# A minibinder for a Deinococcus peptidoglycan-binding protein

The target is a peptidoglycan-binding protein from Deinococcus.

Target sequence: MTTLDPAALPLPTPEHVRLGTAAFAAQGQVTECAIQNLLRAFPGNTVTADILLKVVVINQIYSTGILAVQPVAERIQAADIDAALQAGDPDVVHRIDRLQFVTAAGKVIDRSIYSFATKYCAHHQPRHYPIYDGIISAKLLAYQKRDGFTRPFSDADLRTYATFKTVMLAFQAQYGLTACSLRDIDQFLWVLGKGQLPDAPAAPPAPLRYP

Starting binder sequence: MNLKNISKERLYRIADFLVKEAIKNGHPPDEVEKLGDKFIALADEDEPDNDRLVDAFDRLVALLKR

Folding the sequences together gives this model.
């Protein structure tokens, strides 16, 4: 199976998105089922030990690079996120996107874990929370540079979650992808940026919206 | 990842979940349980070696990735 160059920007059609979600599932189906089982067993975020299990598994599977996983679990417990997650409040991501603590030696740690935070929220409420990471951001910026599909934005803007979700919704609307979820679109963008999207037949020319 | 500072009880819960999930996914139980036992043995050391703990954890998680 030939795949597109990681720098390629195919027209984002429903067929390309479907190919992206299929390619994502082919390499990650077992992983996604394991995370779903984990979240089914431990849906709440009130018990630190349960949260820690979710943090270590998600961190390892997504390679999000968190070293101090126990302070992250403690932050999530303290942030009281369950009602906001259920409501789909985009600001909940920012309750848990900073790793802040003081080590036993007195060292102050303050690091962004934004990509991890979006993944944590996405697995709890996938209908509300698309995933941000650097690969997805690079693709959104490239499509914006070529097509101007929404108001100008930078990668820094995408680190405000409400703005990131607005940009993802604009991408969905502009390319006629309302039949695809925002999670489908984030998987398409990720697979494309990894050079793993299968080379598909060219879409028909106009009209812009495809069946 | 810093696993050595996590309590043994919590590390056991992590191992238990990963072993059960790998078996559900069709991996041979005897091989999976050996990996789980290795992780537990490393967690039980008086001064756990974090690199070895993380390596054993990675081997368990790899079974969830196929």
């Amino acid at each position: 199976m030939t795949t597109l160059d990681p720098a390629a920007l195919p027209l984002p059609t429903p067929e390309h998105v479907r190919l992206g979600t299929a390619a994502f599932a082919a390499q990650g189906q077992v992983t996604e089922c394991a995370i779903q089982n984990l979240l089914r067993a431990f849906p709440g975020n009130t018990v630190t030990a349960d949260i820690l299990l979710k943090v270590v598994v998600i961190n390892q599977i997504y390679s999000t690079g968190i070293l101090a996983v126990q302070p992250v679990a403690e932050r999530i417990q303290a942030a009281d996120i369950d009602a906001a997650l259920q409501a789909g409040d985009p600001d909940v991501v920012h309750r848990i996107d900073r790793l802040q603590f003081v080590t036993a030696a007195g060292k102050v740690i303050d690091r962004s874990i934004y990509s991890f935070a979006t993944k944590y929220c996405a697995h709890h409420q996938p209908r509300h929370y698309p995933i941000y990471d650097g690969i997805i951001s690079a693709k959104l910026l490239a499509y914006q540079k070529r097509d101007g599909f929404t108001r100008p934005f930078s990668d820094a803007d995408l680190r405000t979650y409400a703005t990131f979700k607005t940009v993802m919704l604009a991408f969905q609307a502009q390319y006629g992808l309302t039949a695809c979820s925002l999670r489908d679109i984030d998987q398409f963008l990720w697979v494309l940026g990894k050079g793993q999207l299968p080379d598909a037949p060219a879409a028909p020319p106009a009209p812009l919206r495809y069946p | 990842m810093n696993l050595k500072n996590i309590s043994k009880e919590r590390l056991y819960r992590i191992a238990d979940f990963l072993v059960k999930e790998a078996i559900k996914n069709g991996h041979p139980p005897d091989e999976v349980e050996k990996l789980g036992d290795k992780f537990i043995a490393l967690a039980d050391e008086d001064e756990p070696d974090n690199d070895r703990l993380v390596d054993a954890f990675d081997r368990l998680v790899a079974l969830l990735k196929r």

Every structure and every effect on binding described here comes from computation rather than experiment.

## The binder's helices and N-terminal loop

In silico, the L64K variant's affinity falls far below that of the starting design, which serves as the template until a variant surpasses it. Binder Leu64, in helix 3, rests against target Ala34 and hydrogen-bonds through its backbone to target Thr31. With lysine, the complex cannot be modelled reliably, probably because this largely nonpolar patch accommodates a charge poorly.

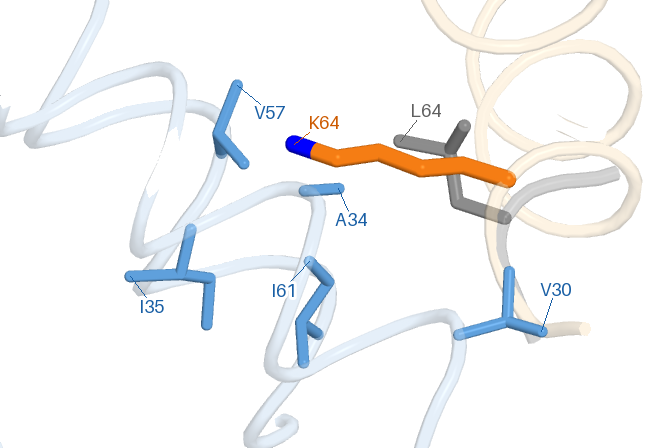
L64K overlaid on the template's pose, with the old side chain gray, the new one orange, and target Val30, Ala34, Ile35, Val57 and Ile61 blue. Dashes in these pictures mark polar contacts in a single prediction; only those that persist from model to model count as bonds in the text.

Against the template, the R13E variant loses on predicted affinity. Binder Arg13, in helix 1, contacts target Ala49 and forms a salt bridge with target Asp50. The variant's placement is uncertain, but reversing the charge plausibly turns that attraction into repulsion.

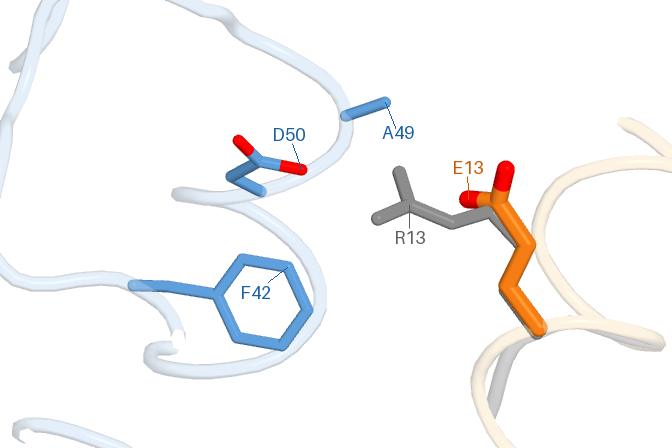
R13E overlaid on the template's pose, with target Phe42, Ala49 and Asp50.

L3R is expected to make the binder inferior to the template at binding the target. Binder Leu3, in the N-terminal loop, only grazes target Val56, yet arginine leaves the binding geometry in doubt. So marginal a contact does not explain the loss.

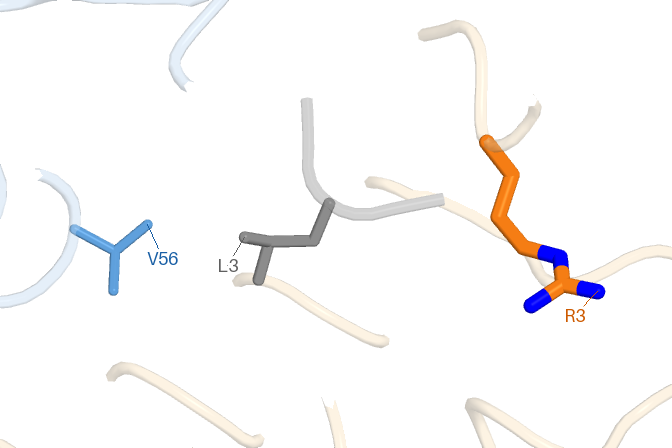
L3R overlaid on the template's pose, with target Val56.

## The middle of the helical face

Predicted binding after I14V is much weaker. Binder Ile14, in helix 1, lies against target Leu53 and Val56, whereas the variant finds no convincing fit. Valine is also nonpolar and branched but has one carbon fewer, which suggests that reach matters here.

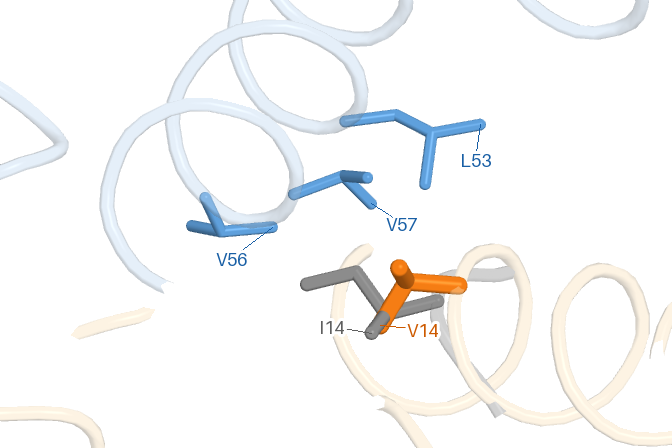
I14V overlaid on the template's pose, with target Leu53, Val56 and Val57.

Once F57S is in the sequence, computed affinity is far lower. The ring of binder Phe57, in helix 3, covers target Val56 and Gln60. Serine yields no dependable model of the complex, presumably because a small polar group cannot replace that broad packing surface.

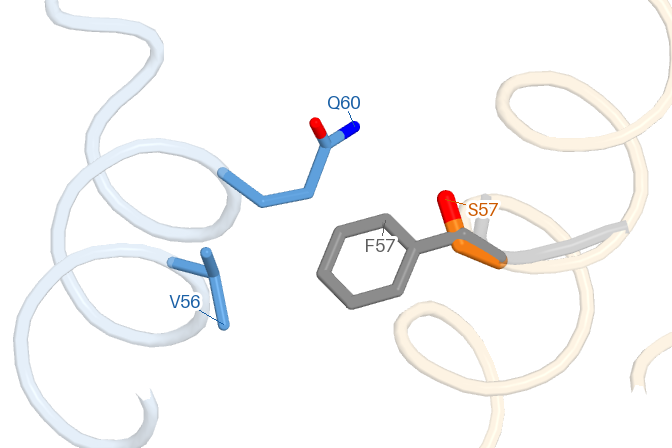
F57S overlaid on the template's pose, with target Val56 and Gln60.

Introduced into this binder, E21M is a major setback for predicted binding. Binder Glu21, in helix 1, lies alongside target Asn37 and hydrogen-bonds to it. The variant's orientation is unresolved, but methionine is a poor hydrogen-bond partner, so losing this polar link is a likely cause.

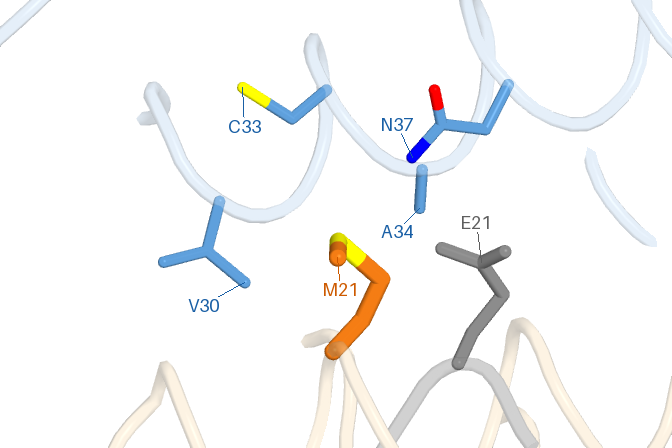
E21M with target Val30, Cys33, Ala34 and Asn37.

The F17R variant's modelled affinity declines steeply relative to the template. Binder Phe17, in helix 1, nestles among target Leu38, Leu53 and Val57. With arginine the binder cannot be placed with confidence, consistent with the cost of burying a charge among hydrocarbon side chains.

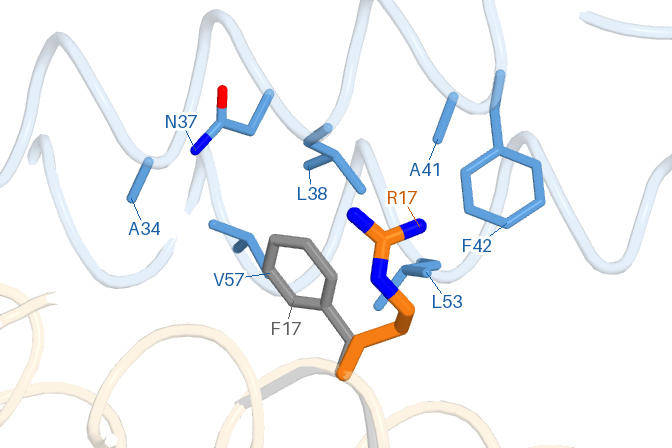
F17R overlaid on the template's pose, with target residues including Leu38, Phe42, Leu53 and Val57.

## The N-terminal loop and the surface around target Leu52 and Val56

Compared with the template, the L3V variant loses on computed affinity. Binder Leu3 brushes target Val56, whereas valine keeps no consistent contact, and the binder shifts. Its Met1 leaves target Val56, Gln60 and Val69 for Leu52, while its Ile6 and Arg10 gain target Ala49 and Val47, respectively. Since both replacements fare worse, Leu3 may act indirectly by positioning the loop.

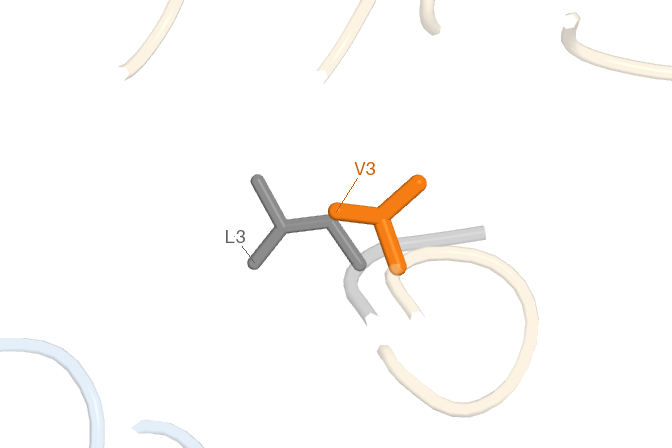
L3V with the template overlaid on the new pose and no target residue near enough to draw.

F57Q is predicted to leave the binder inferior to the template. The contacts of binder Phe57 with target Val56 and Gln60 again give way to an uncertain arrangement. Glutamine costs less than serine, perhaps because it fills more space, but neither polar residue matches the ring.

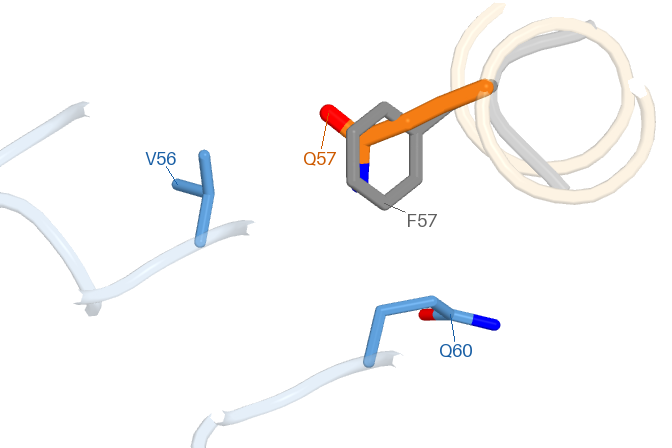
F57Q overlaid on the template's pose, with target Val56 and Gln60.

Binding after I6K is expected to be far weaker. Binder Ile6 leans from the loop onto target Leu52, and the lysine variant has no well-defined bound position. A flexible, charged side chain is probably a poor substitute in this hydrophobic pairing.

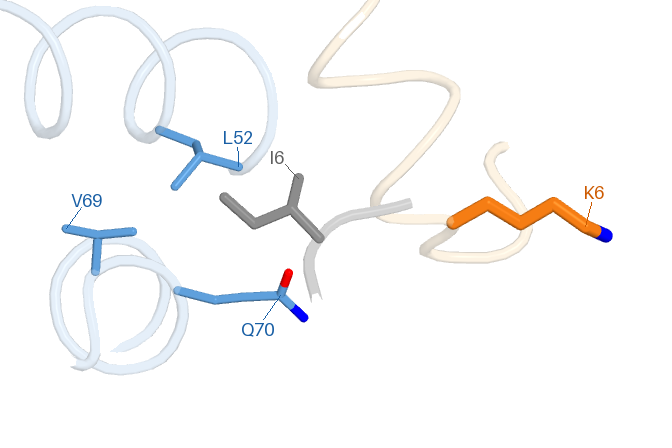
I6K overlaid on the template's pose, with target Leu52, Val69 and Gln70.

With R10I in the sequence, predicted affinity is essentially unchanged, and the template stays. Like binder Arg10 in helix 1, isoleucine contacts target Ala49 and Leu52, suggesting that a hydrocarbon surface suffices. Elsewhere, gains and losses appear to balance: binder Leu3, Arg13 and Glu21 engage target Val56, Phe42 and Ala34, respectively, while binder Phe17 releases target Leu53 and binder Leu64 releases target Ala34.

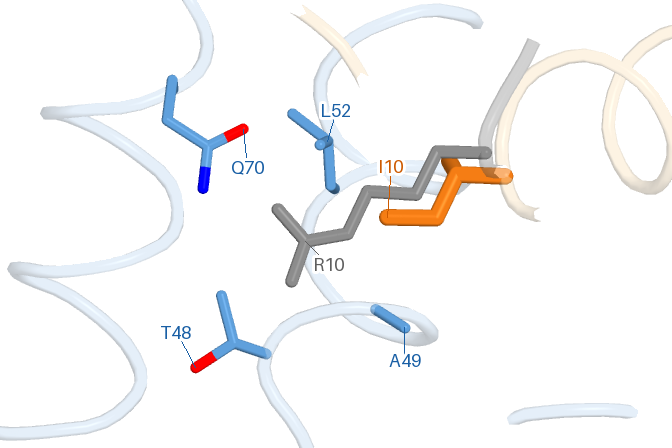
R10I with target Thr48, Ala49, Leu52 and Gln70.

## Positions facing target Val30 and Val57

Placed in this binder, L63V is a setback for modelled binding. Binder Leu63, in helix 3, only skims target Val30, and the variant's fit is unreliable. The contacts offer little explanation, although valine's lower helix propensity could contribute.

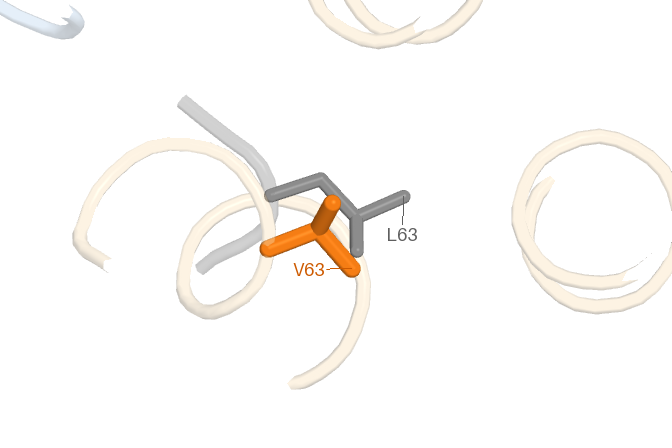
L63V, with no target residue near enough to draw.

In silico, the L18H variant's affinity drops sharply below the template's. Binder Leu18, in helix 1, makes only glancing contact with target Val57, yet histidine leaves no trustworthy bound model. That contact alone hardly accounts for the loss; a polar ring might also disturb packing within the binder.

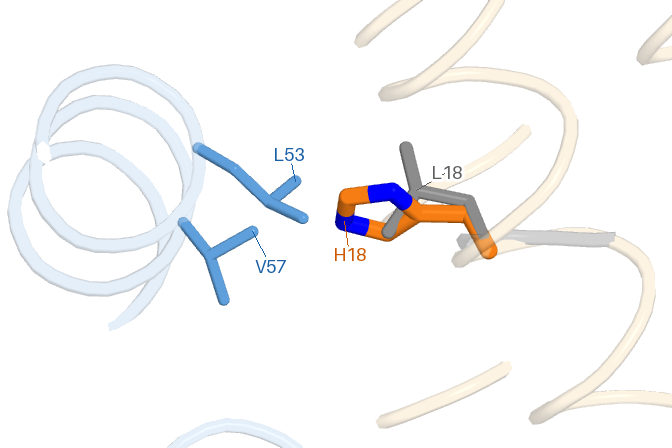
L18H overlaid on the template's pose, with target Leu53 and Val57.

Set against the template, the N25L variant loses on expected affinity. Binder Asn25, in helix 1, sits against target Val30, while leucine's contacts cannot be assigned with confidence. Leucine would seem a natural partner for valine, so the contacts leave this result unexplained.

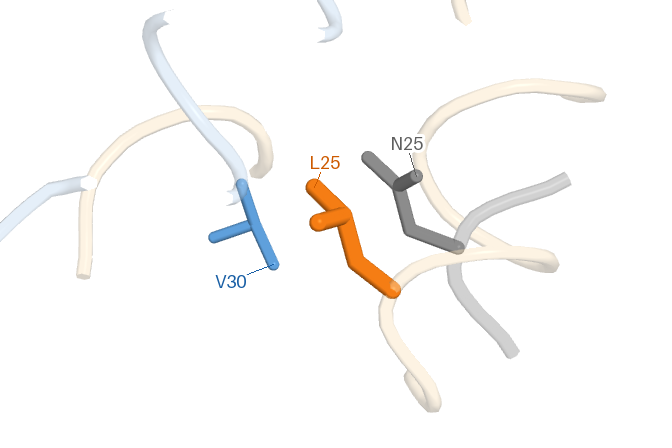
N25L with target Val30.

## The target surface from Ala49 to Gln60

D58Q is predicted to make the binder superior to the template, and this variant becomes the new template. Binder Asp58, in helix 3, hydrogen-bonds to target Gln60, whereas glutamine only brushes target Val56 and Gln60.

The binder also repositions. Its Met1 trades target Gln60 for Leu52, its Ile6 moves from target Leu52 to Ala49, and its Asn2 exchanges a backbone hydrogen bond with target Leu67 for one with Gln70. Because the mutated residue itself loses a hydrogen bond, the benefit may come from this rearrangement.

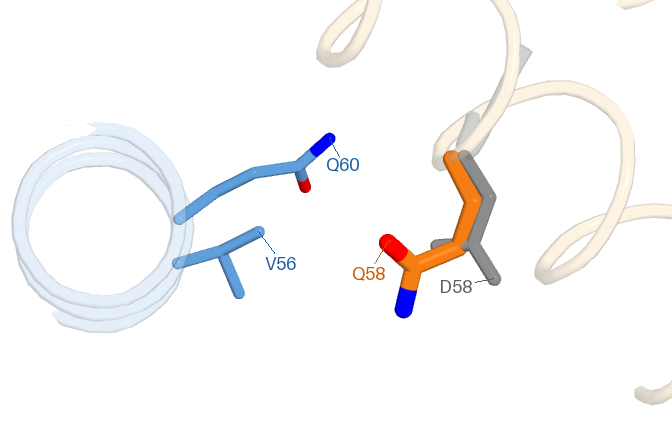
D58Q with the previous template overlaid on the new pose, beside target Val56 and Gln60.

Computed binding after R10Q is about the same as that of the D58Q template, so the mutation is not kept. In this template, binder Arg10 contacts target Val47, Ala49 and Asp50, forming a salt bridge with the last. Glutamine instead hydrogen-bonds to the backbone of target Ala49 and lies against Ala49 and Leu52. The binder shifts, and its loop regains some of its original contacts. These exchanges seem to offset the lost salt bridge.

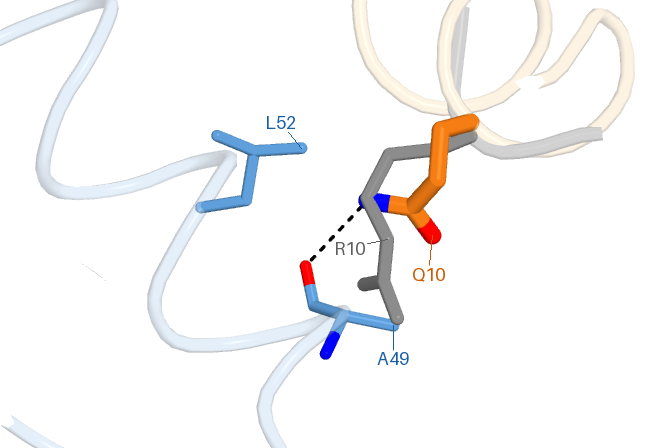
R10Q with the template overlaid on the new pose, beside target Ala49 and Leu52.

Once I14M joins D58Q, predicted affinity is much higher, and the mutation is kept. Binder Ile14 contacts target Phe42 and Leu53 in the template; methionine retains Leu53 and exchanges Phe42 for Ala49. Binder Glu21 gains contact with target Ala34, and binder Lys65 hydrogen-bonds to target Ser63. Meanwhile, binder Arg10, Phe17 and Val61 lose target Ala49, Ala41 and Val57, respectively. Together with valine's loss on the earlier template, this suggests that a longer, flexible nonpolar chain suits the site.

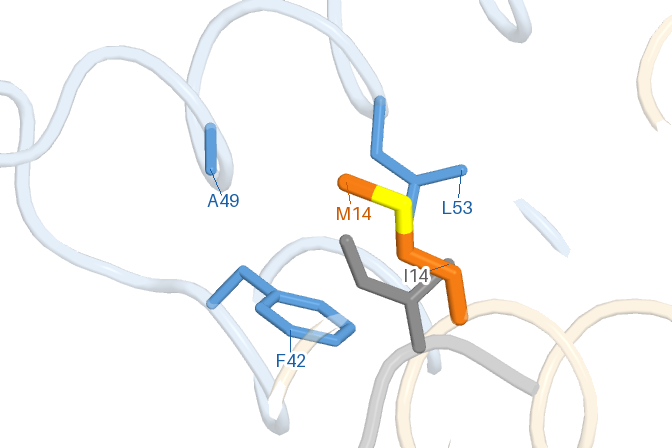
I14M with target Phe42, Ala49 and Leu53.

## The interface as a whole

The best design is D58Q/I14M, which is predicted to bind far better than the starting design, through a confidently modelled interface.

Final binder sequence: MNLKNISKERLYRMADFLVKEAIKNGHPPDEVEKLGDKFIALADEDEPDNDRLVDAFQRLVALLKR

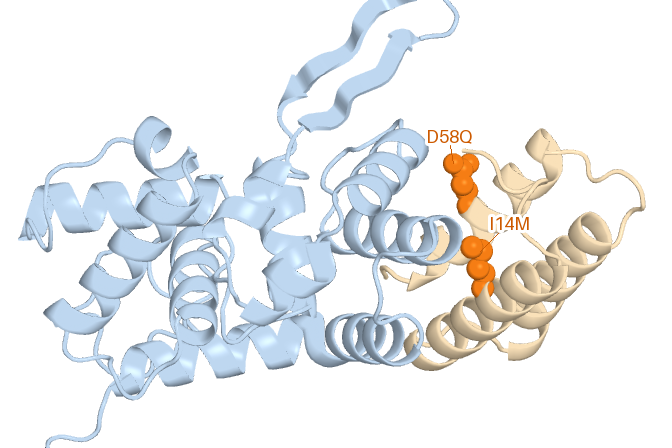
The final complex, with the target pale blue, the binder pale orange, and the D58Q/I14M side chains as orange spheres.

The predictions favor a binder that covers the target's nonpolar surface with substantial hydrophobic side chains. In the final model, binder Met14 meets target Ala49 and Leu53, and binder Phe17 meets target Asn37, Leu38 and Phe42. Binder Leu18, Phe57 and Leu64 together cover target Leu53, Val56 and Val57.

Around this core, the predictions favor keeping binder Glu21, which hydrogen-bonds to target Asn37, and binder Arg13, which now hydrogen-bonds to the backbone of target Ala41. They also prefer glutamine to aspartate at binder position 58, and the binder's original Leu3, Ile6, Asn25 and Leu63 to the replacements tried. Binder position 10 is more tolerant, accepting isoleucine or glutamine with little change.

The models argue against placing charges at the binder's hydrophobic positions 3, 6, 17 and 64, reversing the charge at 13, shortening the side chain at 14, or putting polar residues at 18 and 57. Added hydrophobicity is no general remedy, since it lowers predicted affinity at binder positions 21 and 25.